Designing a minibinder against a DUF3127 protein

The target is a DUF3127 domain-containing protein from the bacterial candidate phyla, possibly one domain of it. Its site spans strands and loops, mixing hydrophobic side chains with charged and polar ones.

Target sequence: MNYQGIVKFIGQKESIADGVDKQTIVLEENTDREFKGSLAVDFFRDKIQLLENVKVGDMVTVHLNTRCNESKNQPGRYFNSITCWRIESGAQSAPAQGSNDDLPF

The starting binder, a helical protein of 81 residues: SNARLMAGLSEQQRNIVEDAMGFMEDVVRSPKAKDSELILPVASYALDEMRRHNFSPRHIRLFKRYARRALDRFAALRAAQ

Folding the sequences together gives this model.
Amino acid sequence: MNYQGIVKFIGQKESIADGVDKQTIVLEENTDREFKGSLAVDFFRDKIQLLENVKVGDMVTVHLNTRCNESKNQPGRYFNSITCWRIESGAQSAPAQGSNDDLPF
Amino acid sequence: SNARLMAGLSEQQRNIVEDAMGFMEDVVRSPKAKDSELILPVASYALDEMRRHNFSPRHIRLFKRYARRALDRFAALRAAQ
């Protein structure tokens, strides 16, 4: 699953287990709608390196794993997890990137 | 241990921790689970809930230790096949 948007927020790195970190970004849809949708996207462990050159205001495409979990102790209560495994510059995916000199744009 | 993590929690606080622990244990025990990334989103969510429900720094530390041990158990079981 992919999502395209403008980086609205880059969170601080957070510890979630001993020796394990998370970083969250928020993307806003790039549309002409008055009320734009947005998506919080989590980067775990080594995937945090994908954010090294990402800045607020960048247009990006994120490749996502999405899951919905039901609370075991509160039946009917759900929470989503949205995690990123690949991020690319721009609103559409370029050909797979082995280096920056392969970028068509 | 789990007893130290659970000590002194209200019913609501206990529900938050037990929910996260139960999910992590289900992932660890599943013979078909191939991705420890299932544990990390649950741990992250649980920590956000713990912050909203006034868990002490000690309880948060003990939970992060539990989450790490679950990741280690998952990795060990997959290495053994």
């Amino acid at each position: 699953m992919n999502y395209q948007g403008i980086v609205k927020f880059i969170g601080q790195k957070e510890s979630i287990a001993d020796g394990v970190d998370k970083q969250t970004i928020v993307l806003e849809e790039n549309t002409d709608r008055e009320f734009k949708g947005s998506l919080a996207v989590d980067f775990f462990r080594d995937k945090i390196q994908l954010l090294e050159n990402v800045k607020v205001g960048d247009m990006v495409t994120v490749h996502l794993n999405t899951r919905c979990n039901e609370s075991k102790n509160q039946p009917g209560r759900y929470f989503n997890s949205i995690t990123c495994w690949r991020i690319e510059s721009g609103a559409q995916s370029a050909p797979a990137q082995g280096s920056n000199d392969d970028l068509p744009f | 241990s789990n007893a130290r993590l659970m000590a002194g929690l209200s019913e609501q606080q206990r529900n938050i921790v037990e929910d996260a622990m139960g999910f992590m244990e289900d992932v660890v025990r599943s013979p078909k689970a191939k991705d420890s990334e299932l544990i990390l989103p649950v741990a992250s969510y649980a920590l956000d809930e713990m912050r909203r429900h006034n868990f002490s720094p000690r309880h948060i530390r003990l939970f992060k230790r539990y989450a790490r041990r679950a990741l280690d158990r998952f990795a060990a079981l997959r290495a053994a096949q």

All structures and outcomes here are computed, not measured. Each design is compared with the reference, the best so far, and its mutations carry forward only if it becomes the new reference.

We begin with binder Ser36 to Gln, at a loop position that grazes target Arg45. Is this variant predicted to be the better binder?

Prediction: No, comparable. Gln36 also only grazes Arg45, although binder Val42 now meets target Phe79. Position 36 seems peripheral.

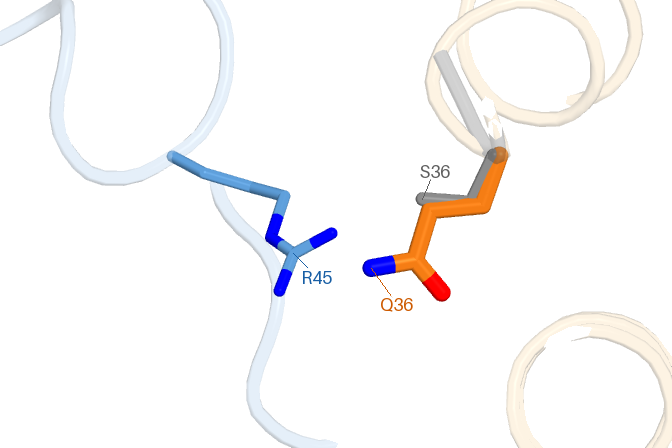
Ser36 to Gln beside target Arg45, with the old side chain gray, the new one orange and the target's residues blue. Throughout, dashed lines are the polar contacts of just the one model drawn; the text counts only contacts that most of the models share.

Binder Tyr45 rests on target Phe79, while binder Lys64 lies along target Ser15, Ile16 and Ala17 and shares a backbone hydrogen bond with Asp18. Do Tyr45 to Phe and Lys64 to Leu cost us anything in binding?

Prediction: Yes, a great deal is lost. No reliable bound arrangement emerges, so contacts cannot tell us which mutation is responsible.

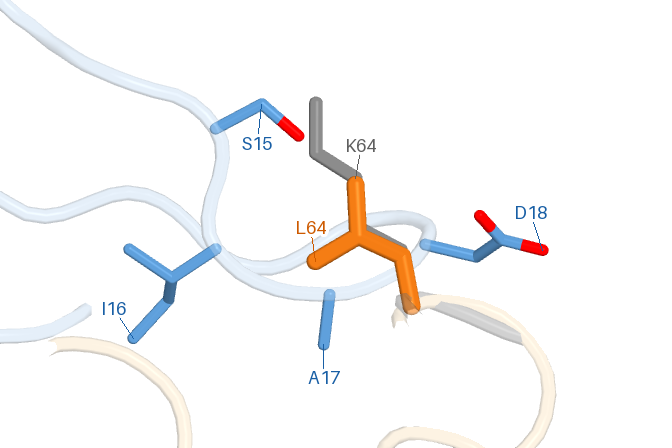
Lys64 to Leu, laid onto the earlier pose, with target Ser15, Ile16, Ala17 and Asp18.

Binder Arg68, in helix 4, lies against target Asp18 and hydrogen-bonds to its backbone. Does Arg68 to Gln outperform the reference?

Prediction: No, it underperforms. Gln68 touches target Ala17 and Asp18 without that bond, and binder Lys64 loses its own backbone bond to Asp18. Arginine's reach may help secure this target loop.

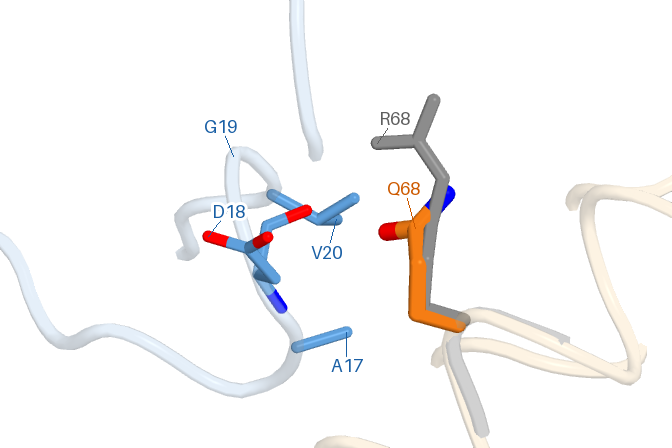
Arg68 to Gln with target Ala17, Asp18, Gly19 and Val20.

Binder Lys64 follows the target from Ser15 to Asp18, and binder Ala67 brushes target Ile16 and Ala17. Should Lys64 to Tyr with Ala67 to Met go into affinity maturation?

Prediction: No, the pair seems to undermine binding severely. The binder cannot be placed with confidence. Bulkier side chains might crowd the strand, but neither is tested alone.

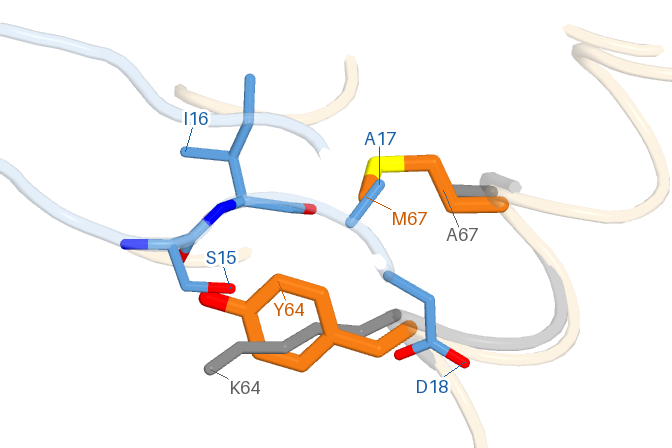
Lys64 to Tyr and Ala67 to Met, laid onto the earlier pose, with target Ser15 through Asp18.

Binder Leu40, in helix 3, nestles among target Ile16, Val20, Phe44 and Arg45. What does Leu40 to Gln do to affinity, together with Lys64 to Tyr beside the target's Ile16 strand?

Prediction: It falls sharply, and no dependable complex emerges. A polar amide probably suits Leu40's greasy surroundings poorly, though Tyr64 may share the blame.

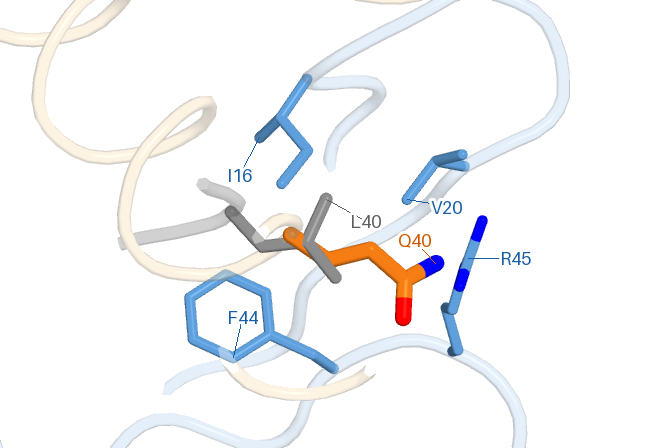
Leu40 to Gln, laid onto the earlier pose, with target Ile16, Val20, Phe44 and Arg45.

Binder Glu49, in helix 3, forms a salt bridge with target Arg77. What does the charge reversal Glu49 to Lys do to binding?

Prediction: Nothing notable. Lys49 finds no lasting partner on the target, which suggests that the bridge is dispensable.

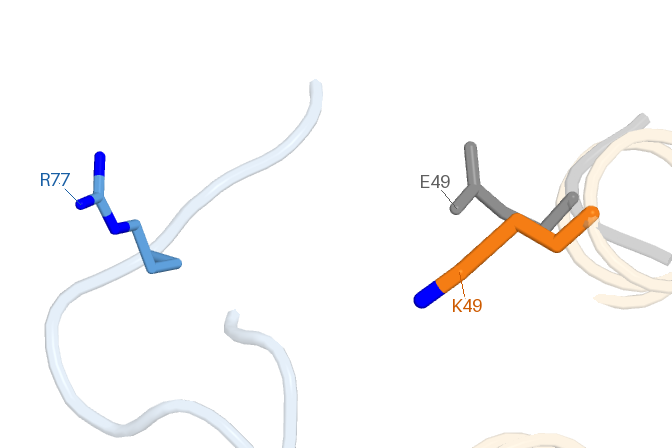
Glu49 to Lys with target Arg77.

Now take binder Leu40 to Val alone, amid target Ile16, Val20, Phe44 and Arg45. Is this predicted to be the better binder?

Prediction: No, far worse, with no trustworthy placement on the target. Valine is hydrophobic too, but shorter and branched nearer the backbone, so reach and shape probably matter here.

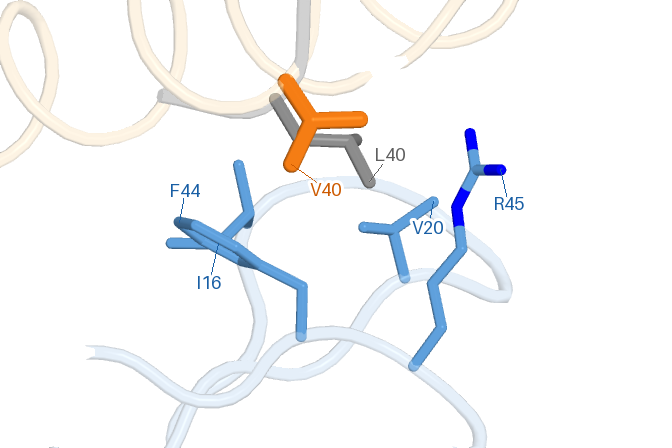
Leu40 to Val with target Ile16, Val20, Phe44 and Arg45.

In helix 3, binder Val42 skims target Asn69 and Phe79, and binder Tyr45 leans on that same Phe79. Do Val42 to Ile and Tyr45 to His cost us any binding?

Prediction: No, binding gains, and this becomes the reference. Ile42 makes no steady target contact, His45 keeps Phe79, and binder Phe23 gains target Glu70, Ser71 and Lys72. Helix 2 may settle better, though neither mutation can claim sole credit.

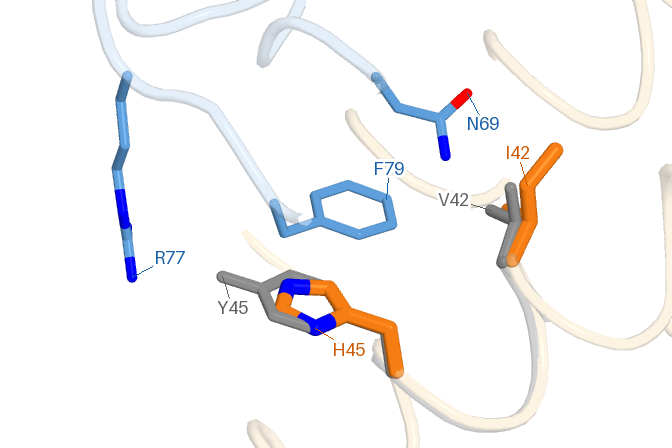
Tyr45 to His and Val42 to Ile with target Asn69, Arg77 and Phe79.

Binder Asp48, in helix 3, sits near the similarly negative target Glu14. Does Asp48 to Glu outperform the new reference?

Prediction: No, they perform alike. Glu48 forms a salt bridge with target Lys22, but perhaps competition from water leaves little net benefit.

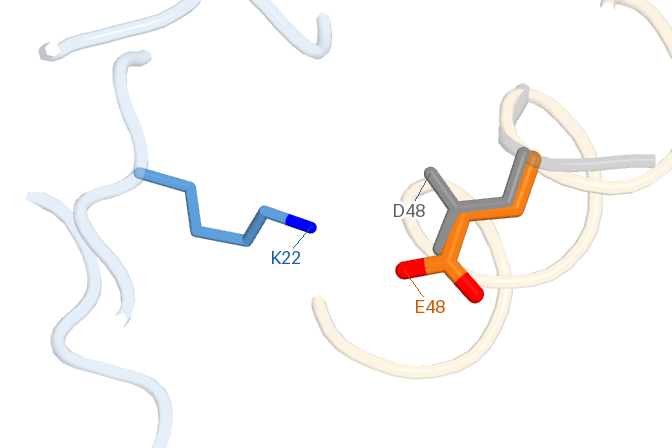
Asp48 to Glu with target Lys22.

Binder Pro41, in helix 3, presses against target Phe44 and Ser81. Should Pro41 to Val go into affinity maturation?

Prediction: Yes, it seems to boost binding, and it joins the reference. Val41 keeps both partners. Binder Glu37 gains a hydrogen bond to target Asn65 and contact with Arg67, while binder Phe23 lets go of target Glu70 and Ser71. Restoring the backbone NH that proline lacks may let the helix seat better.

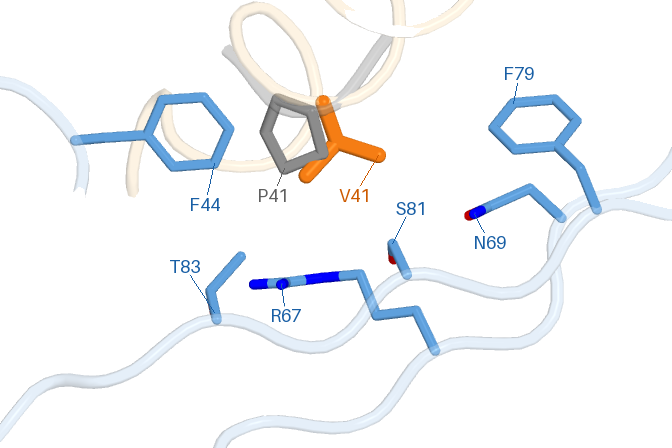
Pro41 to Val with target residues including Phe44, Arg67 and Ser81.

Binder Lys64 and Arg68 both hydrogen-bond to the backbone of target Asp18, with Arg68 also near the positive target Arg45. What do Lys64 to Arg and Arg68 to Tyr do to affinity?

Prediction: They reduce it. Arg64 preserves lysine's contacts, whereas Tyr68 touches Asp18 without the hydrogen bond. That echoes Gln68 and plausibly explains the loss, although the two mutations are not separated.

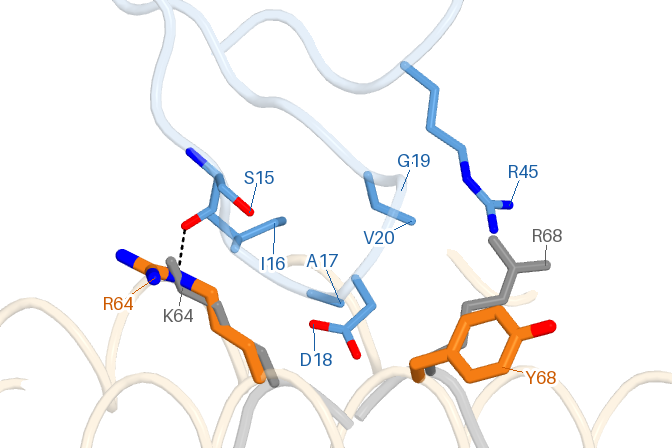
Lys64 to Arg and Arg68 to Tyr with target Ser15 through Val20 and Arg45.

Binder Glu18, in helix 2, scarcely reaches target Asn73, and binder Val41 sits on target Phe44 and Ser81. What do Glu18 to Asp and Val41 to Leu do to binding?

Prediction: They weaken it greatly. The new aspartate stays marginal, while Leu41 adds target Arg67. Binder Glu37 loses target Asn65 and Arg67, and binder Asn15 loses its bond to target Asn73. Leucine may crowd its neighbours, but either mutation could contribute.

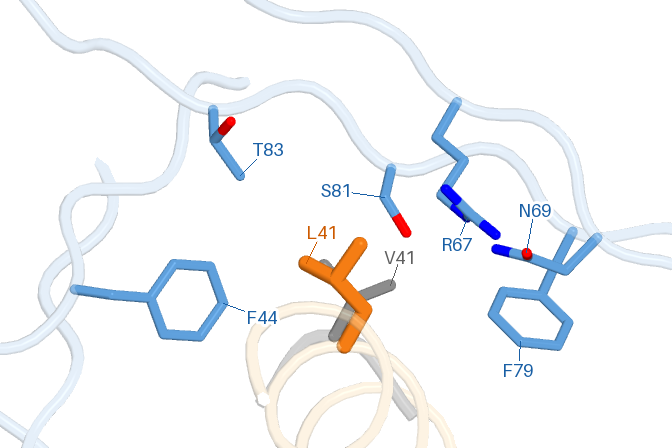
Val41 to Leu with target residues including Phe44, Arg67 and Ser81.

Binder Ser44 hydrogen-bonds to target Lys22 and touches Phe44, while binder Leu71, in helix 4, brushes target Ala17, Val20 and Arg45. Do Ser44 to Ala and Leu71 to Val make a better predicted binder?

Prediction: No, a comparable one. Ala44 fits against target Ile16, Lys22 and Phe44, and Val71 grazes only Arg45. Extra packing may offset the missing hydrogen bond.

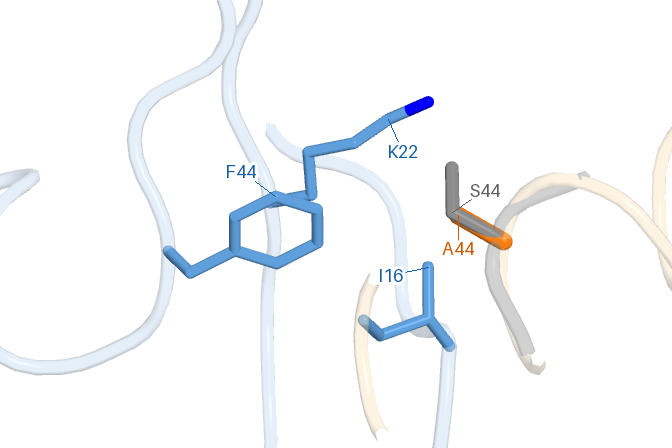
Ser44 to Ala with target Ile16, Lys22 and Phe44.

Binder Phe23, in helix 2, rests on target Asn69, and binder Leu38, in helix 3, lightly touches target Arg67 and Asn69. Do Phe23 to Leu and Leu38 to Asn cost us anything?

Prediction: No, binding gains, and both enter the reference. Leu23 lies against target Lys72 and Phe79, while Asn38 contacts Arg67 and hydrogen-bonds to Asn69. Binder Asp35 also gains a salt bridge to target Arg67. An amide plausibly suits this polar patch, but the credit belongs to the pair.

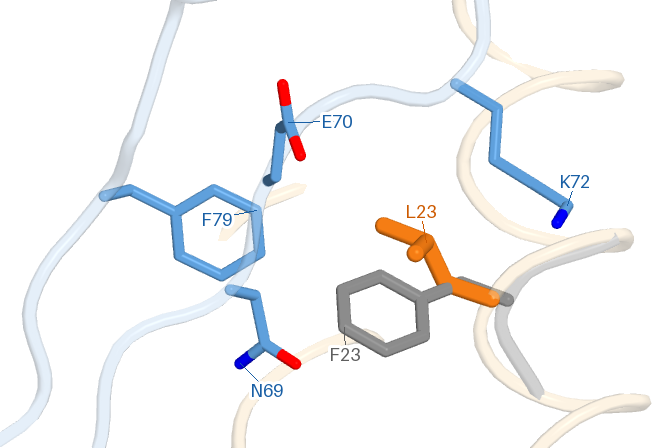
Phe23 to Leu with target Asn69, Glu70, Lys72 and Phe79.

Binder Asn38 now engages target Arg67 and Asn69, and binder Leu40 sits among target Ile16, Val20, Phe44 and Arg45. Does Asn38 to His with Leu40 to Phe outperform the reference?

Prediction: No, it underperforms. His38 retains asparagine's contacts, but Phe40 loses Ile16, and binder Lys64 loses target Ser15 and Ala17. The larger ring at position 40 may push the binder off that strand, though His38 cannot be cleared.

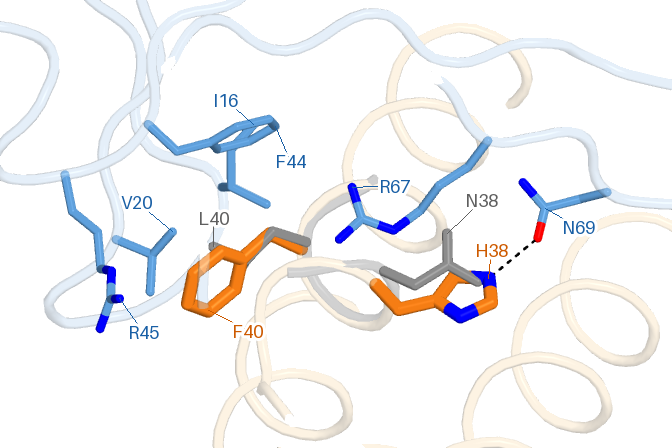
Leu40 to Phe and Asn38 to His with target Ile16, Val20, Phe44, Arg45, Arg67 and Asn69.

Binder Leu40 occupies that same hydrophobic patch, and farther along helix 3, Arg51 forms a salt bridge with target Glu14. Should Leu40 to Gly with Arg51 to Lys go into affinity maturation?

Prediction: No, they seem to undermine binding badly. Lys51 keeps the bridge, but Gly40 hardly reaches target Ile16 and Phe44. Lost packing is the likelier cause, and glycine may also loosen the helix.

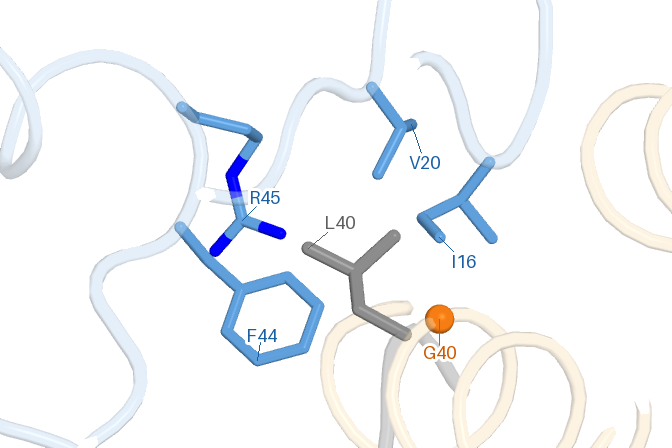
Leu40 to Gly with target Ile16, Val20, Phe44 and Arg45.

Return to binder Ser44, which touches target Phe44 and hydrogen-bonds to Lys22. What does Ser44 to Asp do to affinity?

Prediction: It leaves it about the same. Asp44 forms a salt bridge with Lys22 and touches target Ile16, but approaches the negative target Asp42. Binder Arg51 loses its bridge and binder Arg68 its hydrogen bond, so gains and losses may cancel.

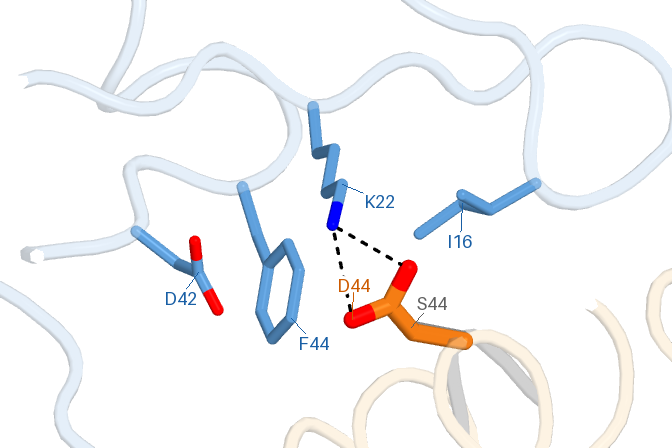
Ser44 to Asp with target Ile16, Lys22, Asp42 and Phe44.

The best design overall carries Phe23 to Leu, Leu38 to Asn, Pro41 to Val, Val42 to Ile and Tyr45 to His. It is predicted to bind far better than the start, with a confidently modelled interface.

Final sequence: SNARLMAGLSEQQRNIVEDAMGLMEDVVRSPKAKDSENILVIASHALDEMRRHNFSPRHIRLFKRYARRALDRFAALRAAQ

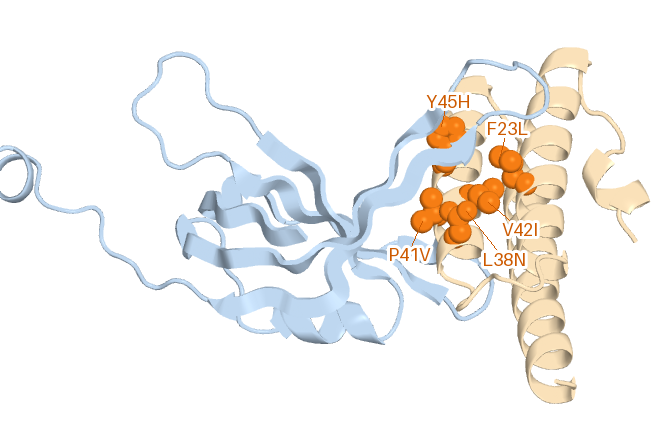
The final complex, with the target pale blue, the binder pale orange and side chains that differ from the start as orange spheres.

So what does this target want? Above all, the predictions favor leucine at binder position 40, against target Ile16, Val20, Phe44 and Arg45. Every design replacing it fares worse, although only valine is tested alone. They also favor keeping binder Lys64 and Arg68 along the target's Ser15 to Asp18 stretch, with the clearer evidence for Arg68, since Lys64 never changes by itself.

At binder position 41, they favor a compact valine against target Phe44 and Ser81. Two pairs are favored as well: Leu23 with Asn38, offering a hydrophobic side chain to target Phe79 and a hydrogen bond to Asn69, and Ile42 with His45, which keeps a ring on Phe79.

Binder positions 36, 44, 48, 49 and 71 tolerate the mutations tried, and a new salt bridge alone is no promise of better predicted binding. The predictions argue against shrinking or enlarging Leu40, against giving up Arg68's hydrogen bond to the target backbone and, less certainly, against extra bulk at position 41 or leucine or tyrosine at position 64.